Client: The target is the ferredoxin subunit of methanesulfonate monooxygenase, from Pseudomonadota.

Target sequence: MNADDPTWSKLCSLAELKEDALHPMEIDGIPVLVVNGRDKRLVIPRSCPHMANSLAEGAFDGHVLTCTKHLWQWSIDEGGEPVGMAEAPLLCYETLESNGELFCRAATELKYEHEDDDA

Starting nanobody, numbered sequentially: QVQLQESGGGLVQAGGSLRLSCVASGRSISDDTVVWFRQAPGKERKFVAAIRDTLIVYAESVKGRFTISRDNAKNTVHLQMNSLKPEDTAVYYCHSTDLETDNEYWGKGTQVTVSS

In silico complex, binder last:
């Protein structure tokens, strides 16, 4: 896929991302979290898969992301797969890296089942 | 009715140690996720350490220096802080989440000041 496809939106320059860090951002009004890990980078919803809590305040060591409410954990190196007690993987937006830029495809906000309401 | 009370803060020289305690009353926290956060003046609150059952998680900046533990008989969670640095200066807060109801409880905080 290439960045000329109009469904890709530029999220940020890769040079803006700090190593082993979480970066809250928006793409077309949709809140996202860039998880810039030691070996892999993901773009995810800010919500915890388990319950209402923001992952932007999570513990992150460059490899494992921990939600601070129930201590569910995910391996970023394994694409957001559960570790330990976690029972659901992270949802991930599609991304493309081109010419030092990070693009994201976020036509609709990814939401977990606990978030599915029209409130 | 439910209260968390932190204690054990104070002034200590760099390289020293302090032991914080968080004592709960009004309900048992033995099944809760208990988290220590800290907040330096003018800064955002930061995660320090957490315990849930046998799972323990530390912030990278405190690994190897801090130890979180639980004494369920006393309804207490401790944070042993060794090899303290000036960067550890903050108000330390105990936070507990009731995993059945999702209710959250905060203590009022205890000041830790590490002089160089």
């Amino acid at each position: 896929m290439n960045a000329d496809d109009p469904t890709w939106s530029k999220l940020c320059s890769l040079a803006e991302l700090k190593e082993d860090a979480l970066h809250p951002m928006e793409i077309d009004g949709i809140p996202v979290l860039v998880v810039n890990g030691r070996d892999k980078r993901l773009v995810i919803p800010r919500s915890c898969p388990h319950m209402a809590n923001s992952l932007a305040e999570g513990a992150f060591d460059g490899h494992v992301l921990t939600c601070t409410k129930h201590l569910w954990q995910w391996s970023i190196d394994e694409g957001g797969e559960p570790v330990g007690m976690a029972e659901a993987p992270l949802l991930c937006y599609e991304t493309l890296e081109s010419n030092g830029e990070l693009f994201c495809r976020a036509a609709t906000e990814l939401k977990y089942e606990h978030e599915d309401d029209d409130a | 009715q439910v209260q968390l009370q932190e204690s054990g803060g104070g002034l200590v020289q760099a390289g020293g140690s302090l032991r914080l305690s968080c004592v709960a009353s009004g309900r048992s926290i033995s099944d809760d996720t208990v988290v220590w956060f800290r907040q330096a003046p003018g800064k955002e609150r930061k995660f320090v350490a957490a315990i849930r059952d046998t799972l323990i998680v530390y912030a990278e900046s405190v690994k190897g220096r801090f130890t979180i533990s639980r004494d369920n008989a006393k309804n207490t969670v401790h944070l042993q802080m060794n090899s303290l640095k000036p960067e550890d200066t903050a108000v330390y807060y105990c936070h507990s989440t009731d995993l059945e109801t999702d209710n959250e409880y905060w203590g009022k905080g205890t000041q830790v000041t590490v002089s160089s």

Consultant: All structures and binding effects here come from computation, not measurement.

Client: The binder's CDR2 residue Arg52 touches target His70 and Leu71, hydrogen-bonding to His70's backbone. Does histidine in its place make association less stable?

Consultant: No, predicted stability is about the same. Histidine only grazes Leu71, so the lost hydrogen bond seems dispensable here. The starting design remains the current lead.

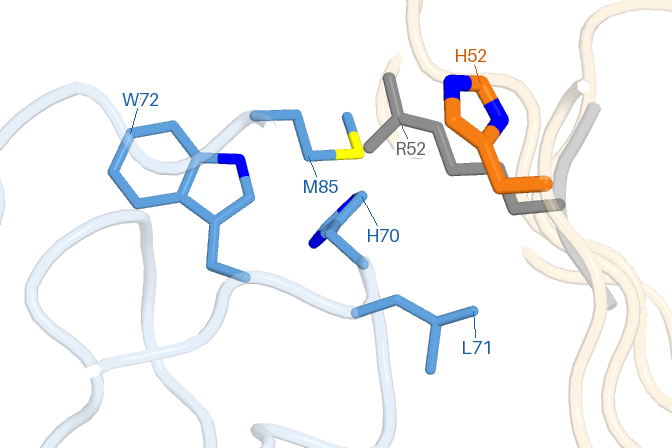
Histidine (orange) in place of Arg52 (gray), with target His70, Leu71 and Met85 (blue). Here and below, any dashes link polar atoms that lie close in one sampled model; some don't hold up in repeat predictions, and the text doesn't count them.

Client: In CDR3, Asp102 forms a salt bridge with target Lys69. How would glutamate in its place affect binding?

Consultant: Negligibly, the predictions suggest. The longer side chain trades Lys69 for target Met51, perhaps an even exchange.

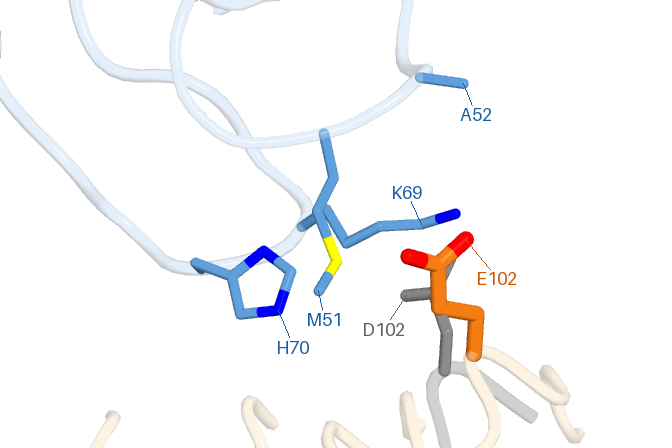
Glutamate in place of Asp102, with target Met51 and Lys69.

Client: CDR3's Leu99 rests against target His70. Is phenylalanine there an improvement?

Consultant: No, it's predicted to be on par. The ring keeps that contact. Binder Asp102 gains a hydrogen bond to His70 while Arg52 loses one, possibly cancelling out.

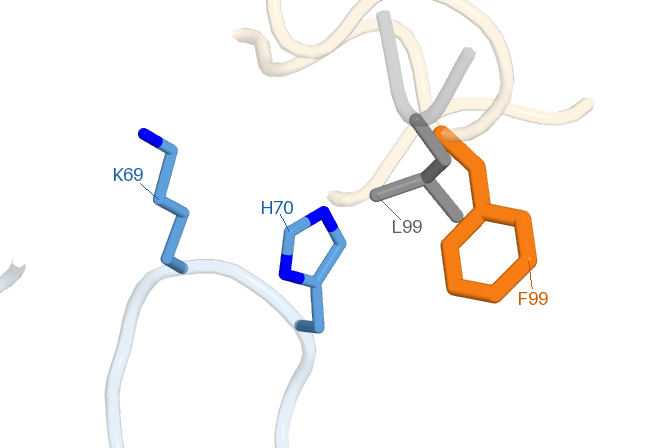
Phenylalanine in place of Leu99, with target Lys69 and His70.

Client: CDR1's Thr33 touches target Lys69 and Leu71, hydrogen-bonding to Lys69's backbone. True or false: tryptophan in its place would favor binding.

Consultant: False; it would strongly disfavor predicted binding. No reliable pose emerges, probably because the large ring cannot fit so near the target's backbone.

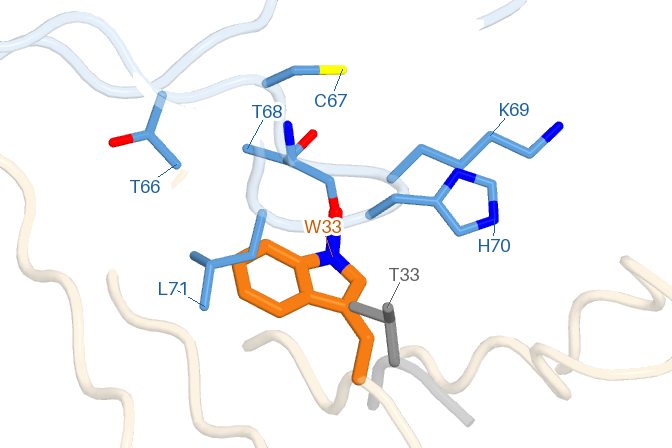
Tryptophan in place of Thr33, with target Lys69, His70 and Leu71.

Client: CDR2's Val57 contacts target Thr66. Does leucine in its place destabilize association?

Consultant: Yes, modelled association becomes less stable, and the pose is uncertain. Valine's compact shape may suit this strand better.

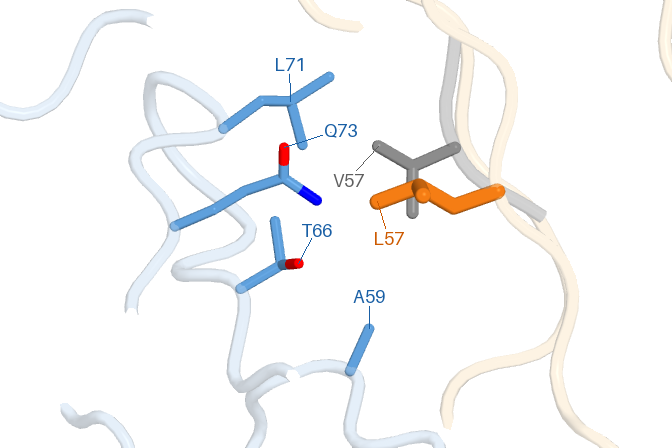
Leucine in place of Val57, with target Thr66 and Gln73.

Client: What is the impact of threonine in place of Arg52, beside target His70 and Leu71, plus asparagine in place of CDR3's Thr97, which touches target Lys69?

Consultant: Negative, by prediction. The binder finds no convincing placement, and either mutation could be responsible.

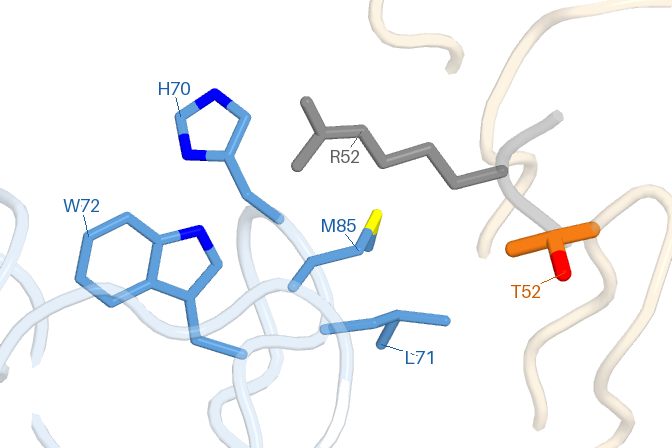
Threonine in place of Arg52, with target His70 and Leu71.

Client: CDR2's Ile51 grazes target Leu71. Is valine there, with glutamine in place of Thr97 against target Lys69, an improvement?

Consultant: No, it's computed to be on par. Both contacts persist, which may explain the tolerance, although binder Arg52 loses its hydrogen bond and Asp102 its packing on Lys69.

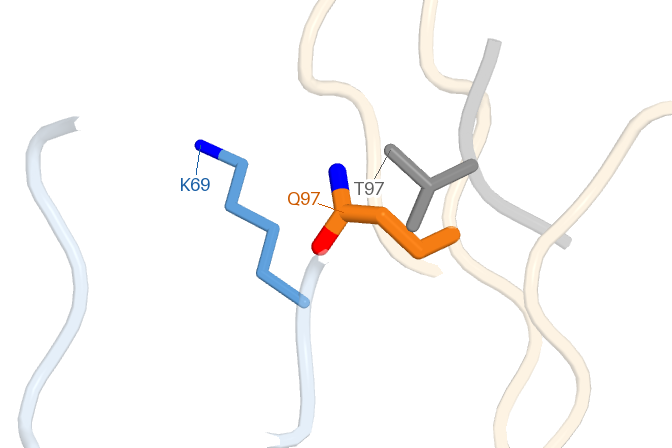
Glutamine in place of Thr97, with target Lys69.

Client: True or false: serine in place of Thr33, which bonds to target Lys69's backbone and touches Leu71, would favor binding.

Consultant: True, as modelled, and this becomes the current lead. Serine sheds the packing but keeps the hydrogen bond, while binder Asp102 gains one to target His70. Dropping a methyl group may ease a tight fit.

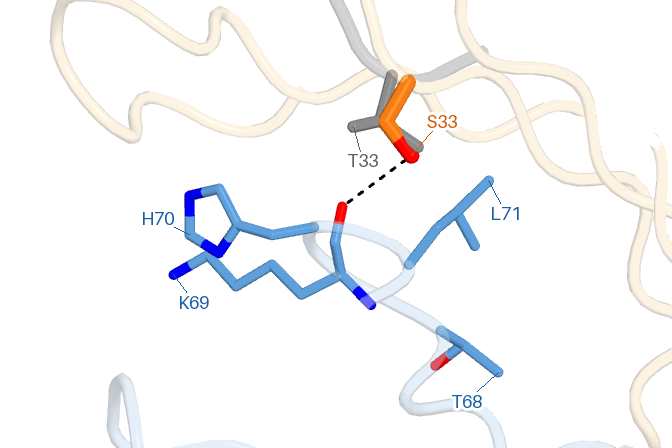
Serine in place of Thr33, with target Lys69, His70 and Leu71.

Client: Does asparagine in place of Leu99, against target His70, make association less stable?

Consultant: No, predicted association becomes more stable, so this mutation is carried forward too. Asparagine still touches His70. Binder Ser33 now reaches target Leu71 as Leu55 leaves it, and Thr97 hydrogen-bonds to target Lys69's backbone. A polar residue may let the loop settle better than leucine or phenylalanine does.

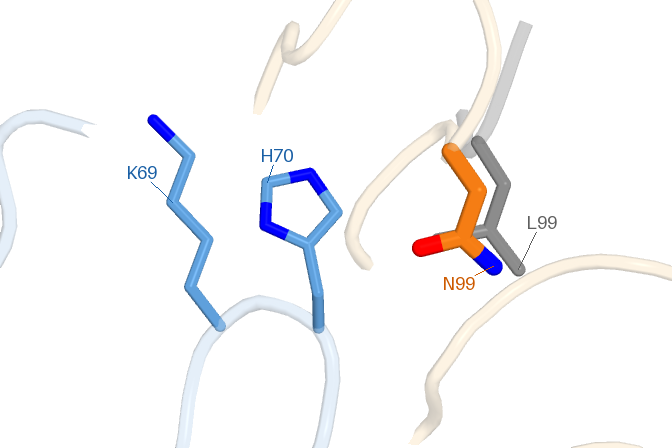
Asparagine in place of Leu99, with target Lys69 and His70.

Client: CDR3's Asp98 and Thr101 make no steady target contact. How would you describe the impact of glutamate and serine in their respective places?

Consultant: Positive, the predictions say, and both join the current lead. Each hydrogen-bonds to target His70 through its own backbone, suggesting a change in loop shape, though neither can be credited alone. Binder Asp102 forms a salt bridge with target Lys69, and Leu55 returns to Leu71. Binder Asn99 and Asp102 release His70, and Glu104 stops packing against Lys69.

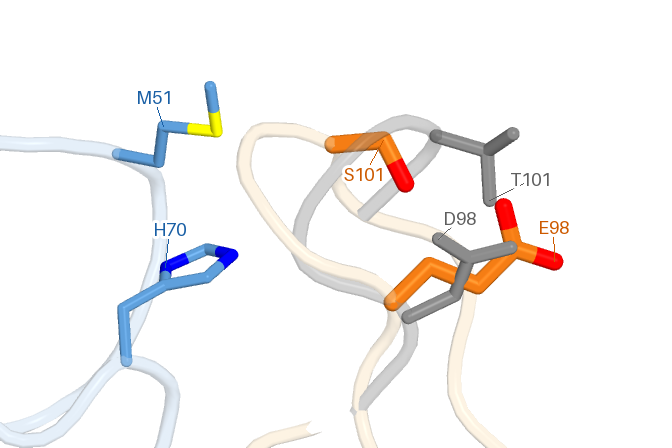
Glutamate in place of Asp98 and serine in place of Thr101, with target Met51 and His70.

Client: Ser33 now touches target His70 and Leu71, while Arg52 bonds to His70's backbone and touches Leu71 and Met85. Is arginine in place of Ser33, with valine in place of Arg52, an improvement?

Consultant: No, it's a large predicted step backward, with no dependable pose. Crowding at position 33 is plausible, but this candidate cannot separate the mutations.

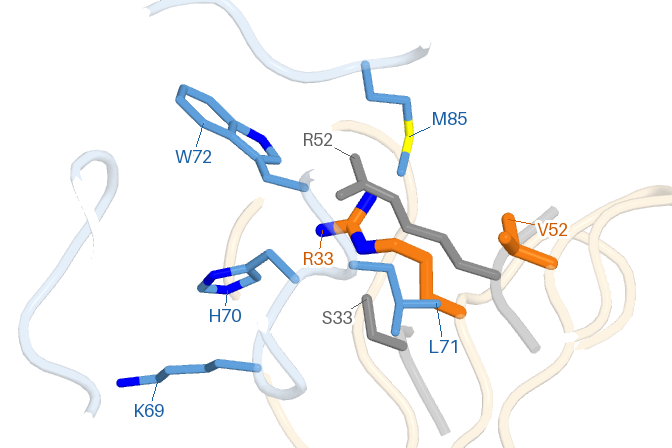
Arginine in place of Ser33 and valine in place of Arg52, with target His70, Leu71 and Met85.

Client: Asp102 touches target Met51 and pairs with Lys69. True or false: serine in its place would favor binding.

Consultant: False; predicted binding is essentially unaffected. Serine's backbone hydrogen-bonds to Lys69, and binder Glu104 takes over the salt bridge, apparently compensating.

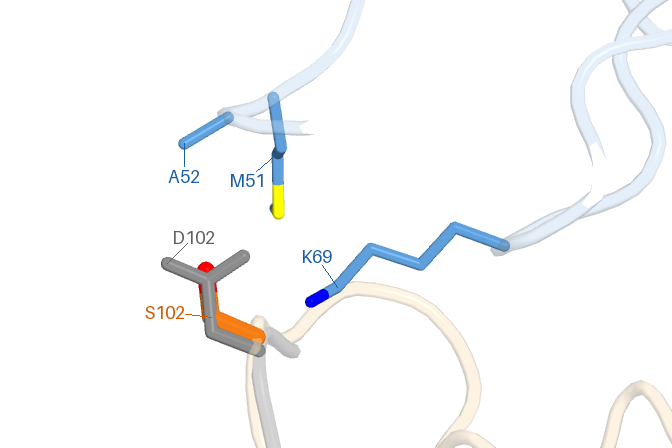
Serine in place of Asp102, with target Met51 and Lys69.

Client: Val57 brushes target Ala59, Thr66 and Gln73, and Thr97 contacts target Lys69 and His70. Do threonine in place of Val57 and serine in place of Thr97 destabilize association?

Consultant: Yes, computed association becomes less stable. Threonine loses Ala59, and serine loses His70 despite hydrogen-bonding to Lys69's backbone. Each gives up a methyl group, so weaker packing at either site could be the cause.

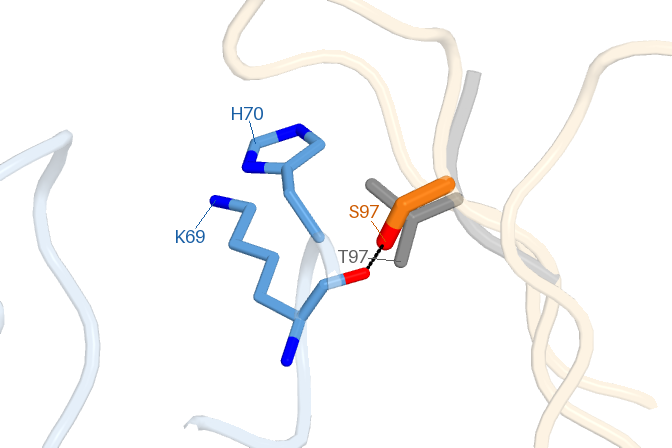
Serine in place of Thr97, with target Lys69 and His70.

Client: What is the impact of arginine alone in place of Ser33, against target His70 and Leu71?

Consultant: Strongly negative in the predictions, with no trustworthy pose even though binder Arg52 is retained. Arginine is probably too long, and its charge may repel target Lys69.

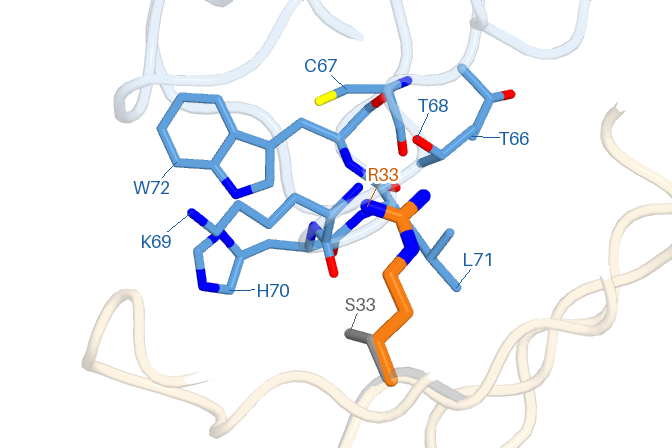
Arginine in place of Ser33, laid onto the earlier design's pose, with target Lys69, His70 and Leu71.

Client: Is histidine in place of Ser33, against those same residues, an improvement?

Consultant: No, it's a large step backward as modelled. Histidine touches target Lys69 and His70 but loses Leu71, and binder Leu55 loses target Met85. As with tryptophan and arginine, bulk seems to be the problem.

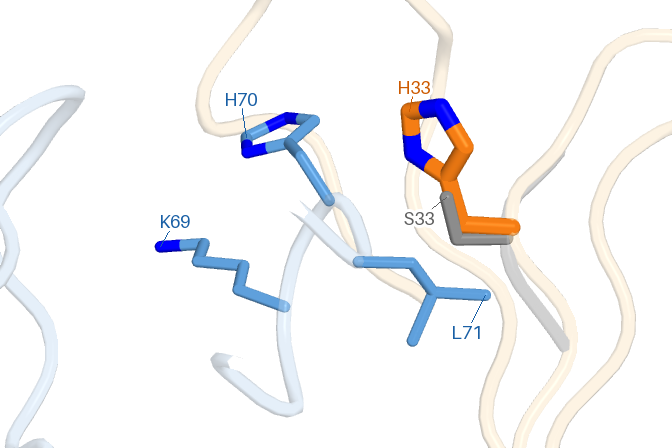
Histidine in place of Ser33, with target Lys69, His70 and Leu71.

Client: True or false: tyrosine in place of Thr97, which contacts target Lys69 and His70, would favor binding.

Consultant: False; it's expected to disfavor binding. Tyrosine keeps only Lys69. Binder Ser33 loses target Leu71 while Val57 gains Thr66, suggesting that the ring shifts the binder.

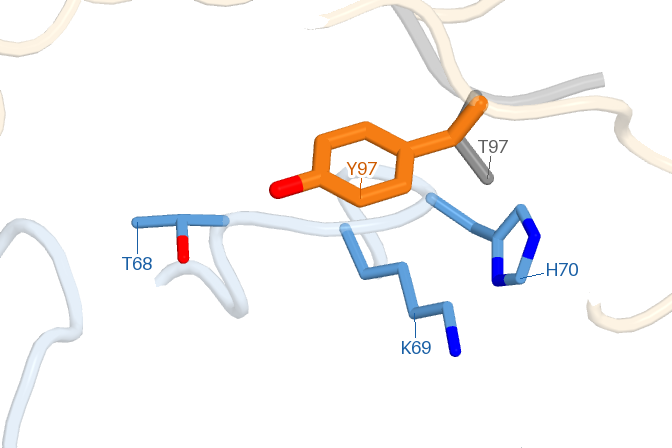
Tyrosine in place of Thr97, with target Lys69 and His70.

Client: CDR3's Glu100 skims target Met51 and His70. Does aspartate in its place make association less stable?

Consultant: No, predicted stability is about the same. Aspartate keeps the charge and those faint contacts, adding another with target His50, so the position looks peripheral.

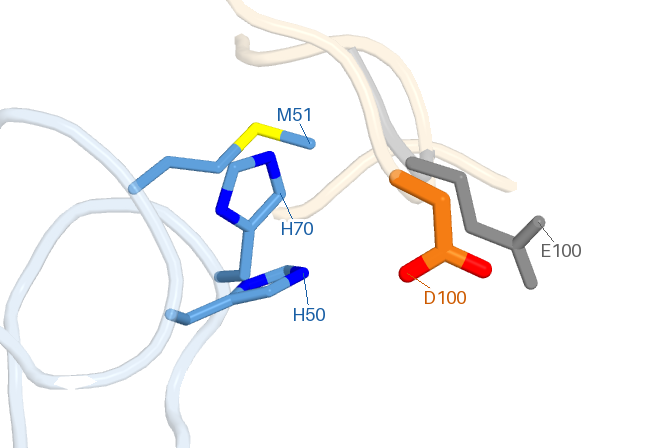
Aspartate in place of Glu100, with target His50, Met51 and His70.

Client: Which candidate is best overall?

Consultant: The one carrying Ser33, Glu98, Asn99 and Ser101. Its predicted binding is far better than the starting design's, and its modelled interface is confident.

Sequence: QVQLQESGGGLVQAGGSLRLSCVASGRSISDDSVVWFRQAPGKERKFVAAIRDTLIVYAESVKGRFTISRDNAKNTVHLQMNSLKPEDTAVYYCHSTENESDNEYWGKGTQVTVSS

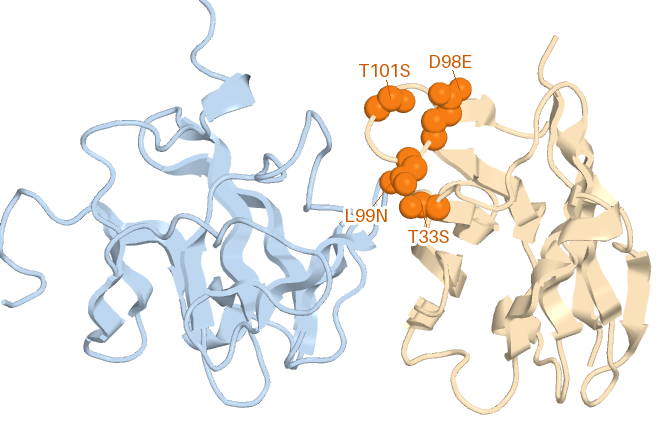
The final complex, with the target pale blue, the binder pale orange and the changed side chains as orange spheres.

Client: What does this target want from a binder?

Consultant: The predictions favor a close fit around target Lys69, His70 and Leu71. Binder position 33 does best with a small side chain, serine ahead of threonine. In CDR3, they favor Thr97 against Lys69 and His70, polar Asn99, and the Glu98 and Ser101 pair, whose backbones bond to His70. An acidic partner for Lys69 can apparently come from binder position 102 or 104.

Binder Ala50, Arg52 and Leu55 cover target Leu71, with the latter two also reaching Met85. In the framework, Phe37 and Phe47 lie against target Thr68, and Arg45 pairs with target Glu57, though no candidate tests these framework contacts.

Above all, the predictions argue against bulky side chains at binder position 33. They also disfavor tyrosine at 97 and leucine at 57, where compact threonine and valine, respectively, fare better.